Designing a minibinder against a bacterial nucleotidyl transferase domain protein

The starting design was a helical minibinder of 66 residues, set against a bacterial polymerase nucleotidyl transferase domain-containing protein. All structures and outcomes here came from computation, and no affinity was measured.

Target sequence, possibly one domain of the protein: MASSDFLSDFPTRYEESIPLFTGEGCLPPGDFLPFRMEFERRFVESGDRVRRNSIYQGWNTHRHDLVRAGLPEAARQLLNGSYTTAKDSPGDIDIAVEVPLSGSRELASLTPDHPIVKLLLGPLMRPTYHCDAYPIYALPKADPSYSSVTVRAVEYWTKWFGRSRSGSPKGRLWATTGGLR

Starting binder: MSEELREEIDRLIREIEEVATEETRGLAHSFISIIELFRNPGTQEMGEEAAAVGEKAIELLREMNR

Predicted structure:
């Protein structure tokens, strides 16, 4: 297992350029963390721009609300769904959000009413934010729950979001909660 | 924590998996992550919190299936 302090089960390297879509309409395999202008050109200012901008603004508001609730701006997000494909008019954006924890001390603060947890209720975020938003609880490697919580969650979301609908490997698109540079 | 509570938490996790649909499977997985986080200390108090999350998760998932 990786021993990095950077929530070691996330990729440590990212490509900043977004490649052309495959013939299936998905990103080719890789991990991409684009600059804001390139993201906007590829996913906001293309296709059904009214719909795509509406989703983008919802996601921007969701990220702002996560930071206000106490999530670090550097917390990473894995993006997926038809928004990250060539589909002209996607319905929403799917995101899996890194929630860094220092360990068991923070466990008690993760009650069902926790402001961050309430923003990560999957499809329930869709009406307000146009996002399906999910947590990846990122514990330190030394935490006894690291394997059962963090490693399994990272494996689940990176595998799930790294596959096309046909099951072929595809690219994974990343951002931070504070935004793109 | 008691063996009875441990078994109840296991049942709740199985029920979450059973209630989940393709649309809600990600949400179900995220609830299971919280349940695992809460039950890991092994104490009765945190096990009871894990079970409470499980019950709430099932209620929510069933409502979304309506």
């Amino acid at each position: 297992m990786a021993s990095s302090d950077f929530l070691s089960d996330f990729p440590t390297r990212y490509e900043e350029s977004i490649p052309l879509f495959t013939g299936e309409g998905c990103l080719p395999p890789g991990d991409f963390l684009p600059f804001r202008m390139e993201f906007e050109r590829r996913f906001v200012e293309s296709g059904d721009r009214v719909r795509r901008n509406s989703i983008y603004q919802g996601w921007n508001t969701h990220r702002h609300d996560l930071v206000r609730a106490g999530l670090p701006e550097a917390a990473r997000q894995l993006l997926n769904g038809s928004y990250t494909t060539a589909k002209d008019s996607p319905g929403d954006i799917d995101i899996a959000v890194e929630v860094p924890l220092s360990g068991s001390r923070e466990l008690a603060s993760l009650t069902p009413d926790h402001p961050i947890v309430k923003l990560l209720l999957g499809p329930l975020m869709r009406p307000t934010y146009h996002c399906d938003a999910y947590p990846i609880y990122a514990l330190p490697k030394a935490d006894p729950s690291y394997s059962s919580v963090t490693v399994r969650a990272v494996e689940y979301w990176t595998k799930w979001f790294g596959r096309s609908r046909s099951g072929s490997p595809k690219g994974r698109l990343w951002a931070t909660t504070g935004g793109l540079r | 924590m008691s063996e009875e509570l441990r078994e109840e938490i296991d049942r709740l996790i199985r029920e979450i998996e059973e209630v989940a649909t393709e649309e809600t499977r990600g949400l179900a997985h995220s609830f299971i992550s919280i349940i695992e986080l809460f039950r890991n200390p092994g104490t009765q108090e945190m096990g009871e919190e894990a079970a409470a999350v499980g019950e709430k998760a099932i209620e929510l998932l069933r409502e979304m299936n309506r």

Helix 2 of the binder lay along a largely hydrophobic surface. At one end, its Glu23 formed a salt bridge with target Arg126, and its Arg25 rested against target Trp160. The middle covered target Leu121, Pro135, Tyr137 and Tyr156, while binder Asn40, at the far end, hydrogen-bonded to target Ser145. Helix 3 added contacts with target Leu107, Pro112, Pro123 and Leu124. Each step edited the parent sequence, meaning the best design up to that point.

Step 1. The Phe31Tyr variant was predicted to bind far more weakly than the parent sequence and was discarded. In helix 2, Phe31 had rested against target Leu121; with tyrosine, the binder could not be placed reliably. The added hydroxyl may have been costly to bury in nonpolar surroundings.

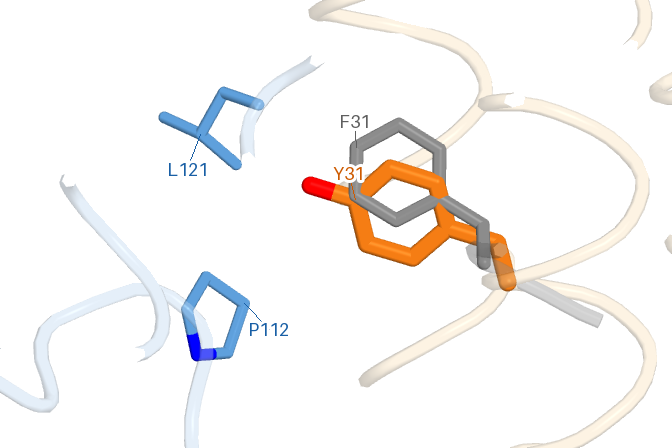
Phe31Tyr near target Pro112 and Leu121, with the old side chain gray, the new one orange and target residues blue. Dashes in these pictures mark polar contacts in a single prediction; some don't hold up in repeat predictions, and the text doesn't count them.

Step 2. His29Val + Ser30Trp + Leu37Ile was evaluated, and the result was a far looser predicted binder. These helix 2 positions had met target Ala153 and Tyr156, Pro135, and a patch around Leu139, respectively. No dependable complex emerged. Tryptophan may have been too bulky for the serine's place, but no edit could be blamed individually.

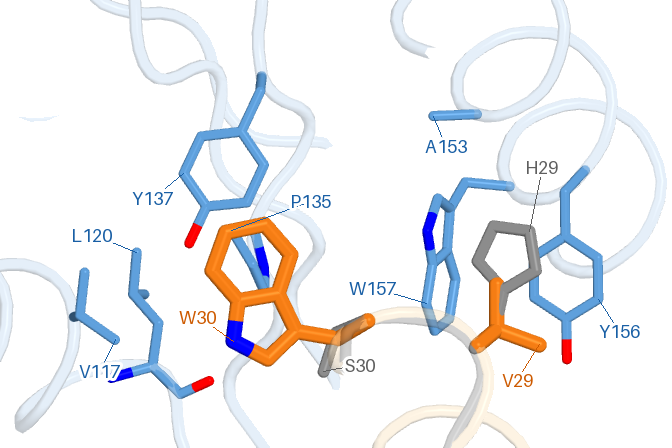
Ser30Trp and His29Val laid onto the parent's pose, near target Pro135, Tyr137 and Tyr156.

Step 3. Benchmarked against the parent sequence, Ile34Leu ranked far higher for predicted binding and was carried forward. Both side chains, midway along helix 2, lay against target Tyr137. Elsewhere, binder Asn40 gained a hydrogen bond to target Ser148, and binder Lys56 reached target Pro112. Leucine branches farther from the backbone and suits helices better, which perhaps improved the overall seating.

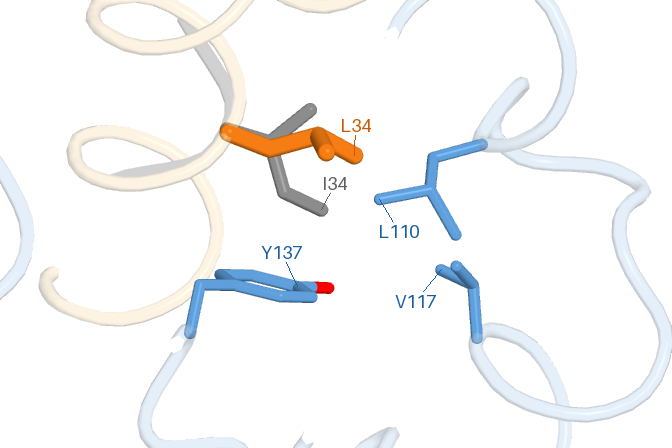
Ile34Leu beside target Leu110, Val117 and Tyr137.

Step 4. The Leu37Glu variant was expected to bind far more weakly than the parent sequence. Leu37 had nestled among target Leu101, Leu107, Leu139 and Val149, and its replacement left the binder's position uncertain. A carboxylate was probably ill suited to this hydrocarbon patch, where it would shed water with little compensation.

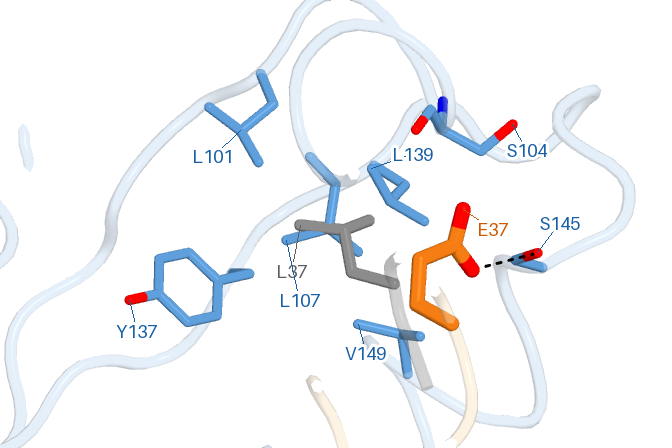
Leu37Glu among target Leu101, Leu107, Leu139 and Val149.

Step 5. The edit under evaluation was Leu27Ile, and the modelled binder was far looser. Leu27, early in helix 2, had contacted target Leu121, whereas the variant found no convincing placement. Since the two residues are isomers, the likely difficulty was shape, specifically branching next to the backbone.

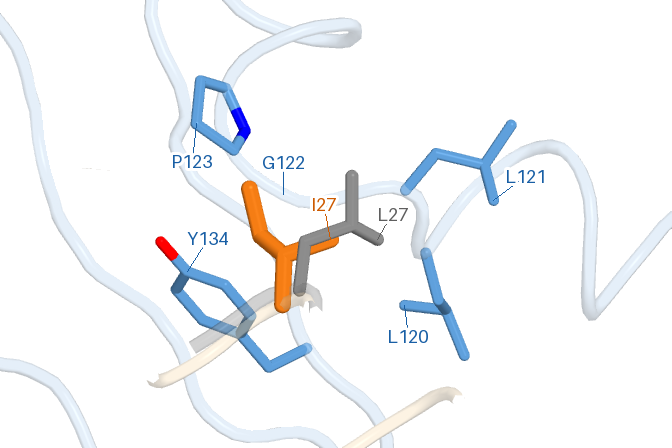
Leu27Ile laid onto the parent's pose, near target Leu121, Pro123 and Tyr134.

Step 6. Compared with the parent sequence, His29Phe ranked higher for predicted binding and was kept. Histidine had met target Ala153 and Tyr156; phenylalanine retained both and added Arg152 and Trp157. A nonpolar ring apparently matched the aromatic face of this target helix better than the polar imidazole.

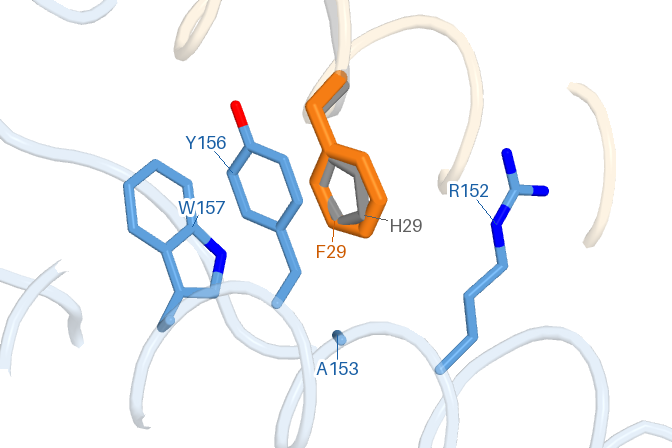
His29Phe facing target Arg152, Ala153, Tyr156 and Trp157.

Step 7. The Phe29Gly variant was predicted to bind far more weakly. It removed the ring that had lain against target Arg152, Ala153, Tyr156 and Trp157, and no reliable arrangement remained. Both the lost packing and glycine's tendency to destabilize helices could have contributed.

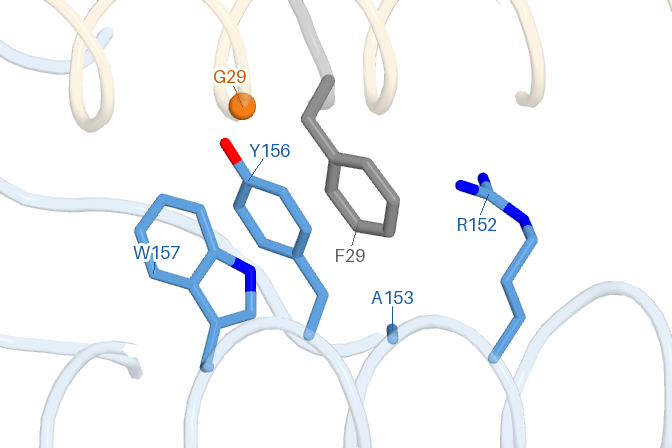
Phe29Gly facing target Arg152, Ala153, Tyr156 and Trp157.

Step 8. Leu37Ala was evaluated and gave a looser predicted binder than the parent sequence. Leucine had reached target Leu101, Leu139 and Val149, but alanine met only Leu107. Binder Ser33 also lost target Tyr137, although binder Met46 gained target Ala108. A methyl group seemed compatible with the patch but too small to fill it.

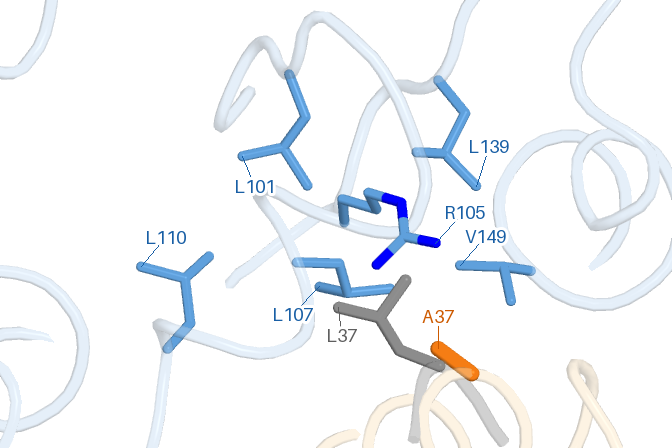
Leu37Ala among target Leu101, Leu107, Leu139 and Val149.

Step 9. Benchmarked against the parent sequence, Phe31Leu ranked about equally for predicted binding and was not adopted. Leucine only grazed target Leu121, which phenylalanine had contacted more fully. Together with step 1, this suggested that nonpolar character mattered more here than an aromatic ring.

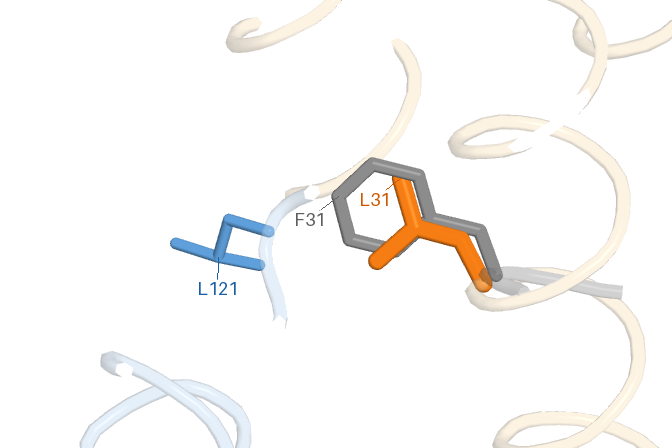
Phe31Leu beside target Leu121.

Step 10. The Glu23Thr + Gly26Phe + Met46Glu variant was expected to bind far more weakly. Threonine gave up the salt bridge to target Arg126. Phe26 pressed against target Tyr134, Tyr156, Trp157, Trp160 and Phe161, a cluster that glycine had only skimmed, while position 46 in helix 3 had no lasting contact before or after. Despite gains elsewhere, including a salt bridge from binder Glu36 to target Arg152, binder Leu37 lost target Leu101 and Leu139, and binder Phe38 lost target Leu110. The new ring may have shifted the helix, though the edits were not separated.

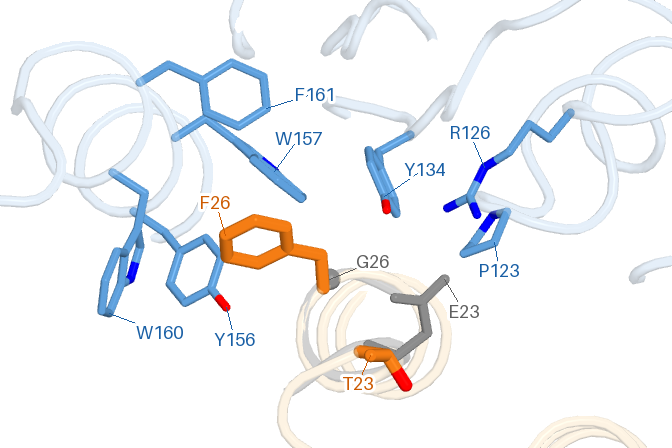
Gly26Phe and Glu23Thr near target Arg126, Tyr134, Trp157 and Trp160.

Step 11. The edit was Leu27Met, and the modelled binder was about as tight as the parent sequence, which stayed unchanged. Contact moved from target Leu121 to Pro123 and Leu124, while binder Leu60 lost its hold on that same Leu124. The flexible, unbranched side chain appeared to trade one hydrophobic contact for another.

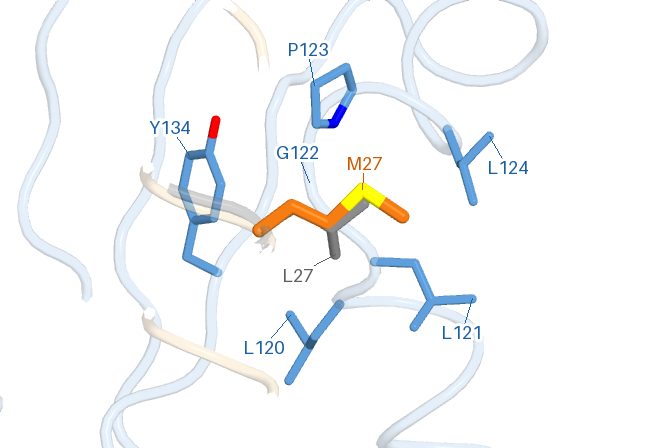
Leu27Met near target Leu121, Pro123 and Leu124.

Step 12. Set against the parent sequence, Arg25Phe + Phe29Tyr + Lys56Arg ranked far lower for predicted binding. Arg25 had leaned on target Trp160, Phe29 had covered the surface around target Tyr156, and Lys56 in helix 3 had brushed target Asp113. The variant had no trustworthy placement, so its contacts could not explain the loss.

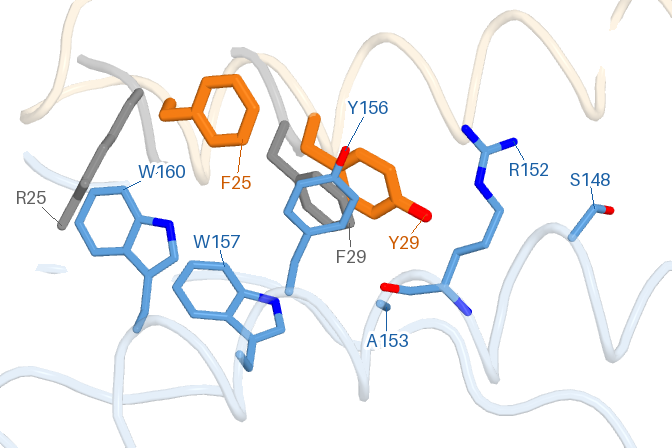
Phe29Tyr and Arg25Phe near target Arg152, Tyr156, Trp157 and Trp160.

Step 13. The Leu27Val variant was predicted to bind more weakly. Leucine's contact with target Leu121 gave way to glancing approaches to Leu121, Gly122, Pro123 and Tyr134. Valine, like isoleucine, branches at the beta carbon, supporting the inference that this shape fitted position 27 poorly.

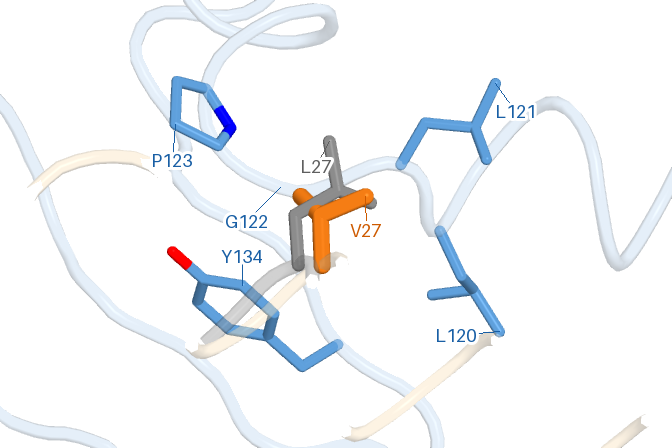
Leu27Val near target Leu121, Gly122, Pro123 and Tyr134.

Step 14. Phe29Ile + Leu34Ile + Phe38Tyr was evaluated, and the predicted binder was far looser, with no well-defined complex. The edits removed the ring facing target Tyr156, reversed step 3 beside target Tyr137, and added a hydroxyl where Phe38 had met target Leu110. Any of these could have contributed.

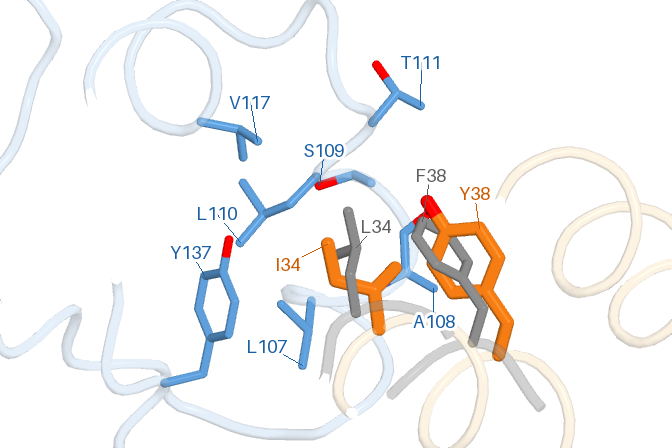
Phe38Tyr and Leu34Ile near target Leu107, Leu110 and Tyr137.

Step 15. Benchmarked against the parent sequence, Glu23Ile + Leu27Tyr + Phe38Lys ranked far lower for predicted binding. The original residues had engaged target Arg126, Leu121 and Leu110, respectively, and the variant could not be positioned with confidence. A lost salt bridge, added bulk and a charge beside leucine were all plausible causes.

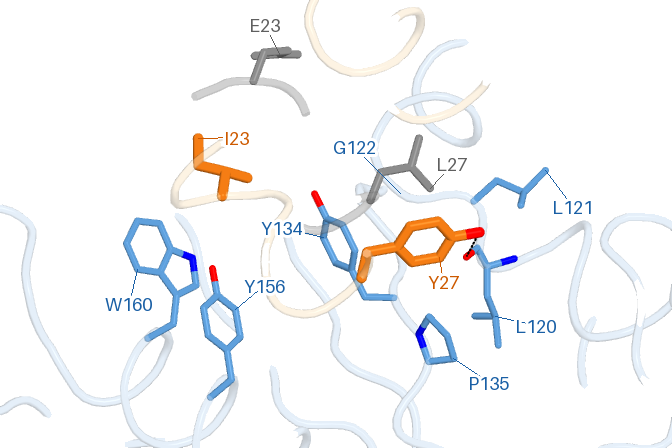
Leu27Tyr and Glu23Ile near target Leu121, Tyr134 and Trp160.

Step 16. The Phe29Tyr variant was expected to bind more weakly than the parent sequence. Tyrosine kept target Ala153, Tyr156 and Trp157 but lost Arg152, and binder Val53 parted from target Pro112. As with histidine, a more polar ring seemed less suitable here than phenylalanine.

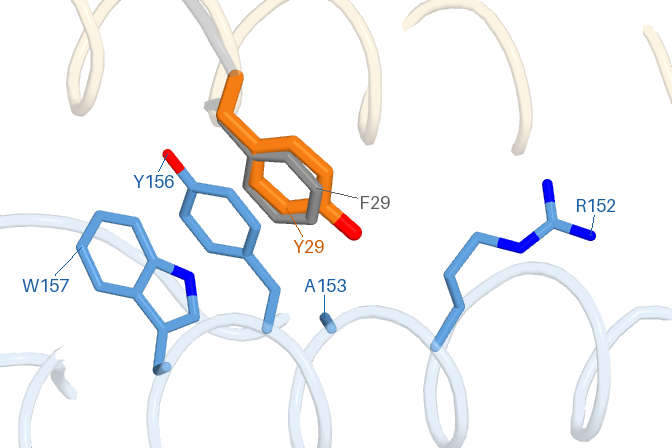
Phe29Tyr facing target Arg152, Ala153, Tyr156 and Trp157.

Step 17. Leu27Ala + Pro41Arg + Glu49Lys was evaluated and gave a tighter predicted binder, so all three edits were carried forward. At the end of helix 2, where proline had held no steady contact, Arg41 formed a salt bridge with target Asp143. Ala27 gave up target Leu121 and only brushed Pro123 and Tyr134. In helix 3, Lys49 grazed target Ala108, where glutamate had made no lasting contact. The salt bridge was a plausible source of the gain, but no variant isolated it.

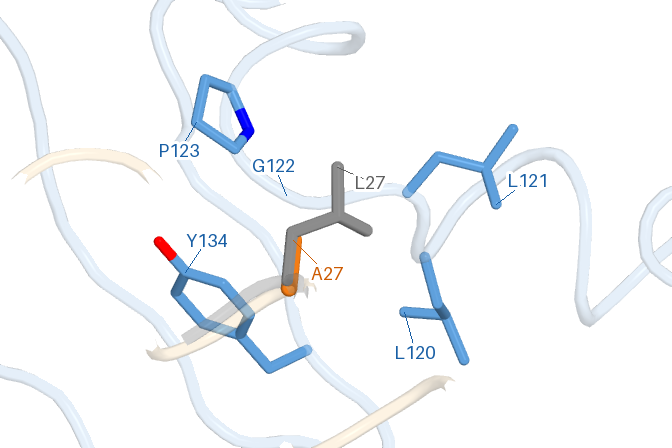
Leu27Ala near target Leu121, Pro123 and Tyr134.

Step 18. Compared with the parent sequence, Ser30Gln ranked far lower for predicted binding. Both residues lay against target Pro135. However, binder Leu37 lost target Tyr137 and binder Asn40 lost its hydrogen bond to target Ser145, while binder Glu36 gained a salt bridge to target Arg152. The longer side chain may have displaced the helix from a close fit, consistent with the tryptophan in step 2.

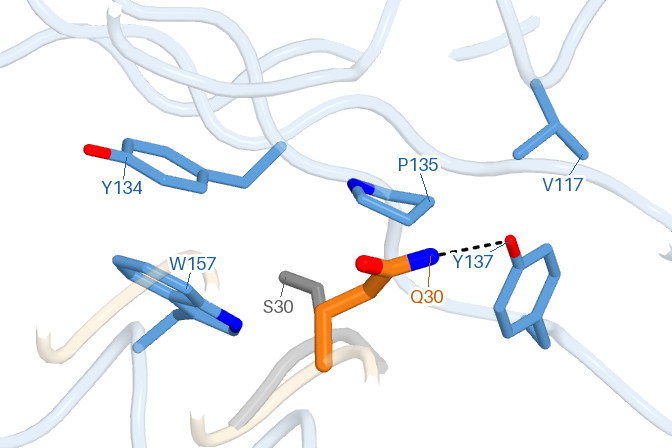
Ser30Gln near target Tyr134, Pro135 and Tyr137.

The best design was that of step 17, carrying Leu27Ala + His29Phe + Ile34Leu + Pro41Arg + Glu49Lys. It ranked far above the start for predicted binding, with a confidently modelled interface.

Final binder: MSEELREEIDRLIREIEEVATEETRGAAFSFISLIELFRNRGTQEMGEKAAAVGEKAIELLREMNR

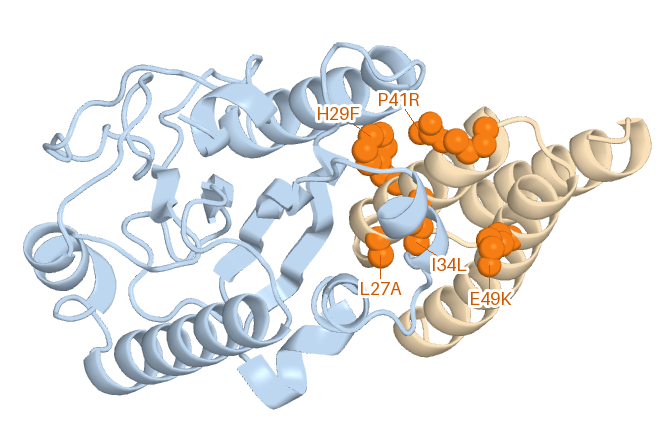
The final complex, with the target pale blue, the binder pale orange and side chains that differ from the start as orange spheres.

For this target, the predictions favored a closely fitted hydrophobic face on binder helix 2: phenylalanine at 29 against target Tyr156 and Trp157, leucine at 34 against target Tyr137, and leucine at 37 in the patch around target Leu139 and Val149. Binder position 31 accepted phenylalanine or leucine, and position 30 did best with its small serine. Binder Phe38 covered target Leu107 and Leu110, though it was never edited alone. Polar contacts flanked this face, joining binder Glu23 to target Arg126, binder Asn40 to target Ser145 and Ser148, and binder Arg41 to target Asp143, although their separate contributions remained untested.

The predictions disfavored beta-branched residues at binder positions 27 and 34, tyrosine at 29 or 31, glycine at 29, bulk at 30, and a negative charge or very short side chain at 37. New contacts did not pay off in variants that also loosened the packing around binder Leu37.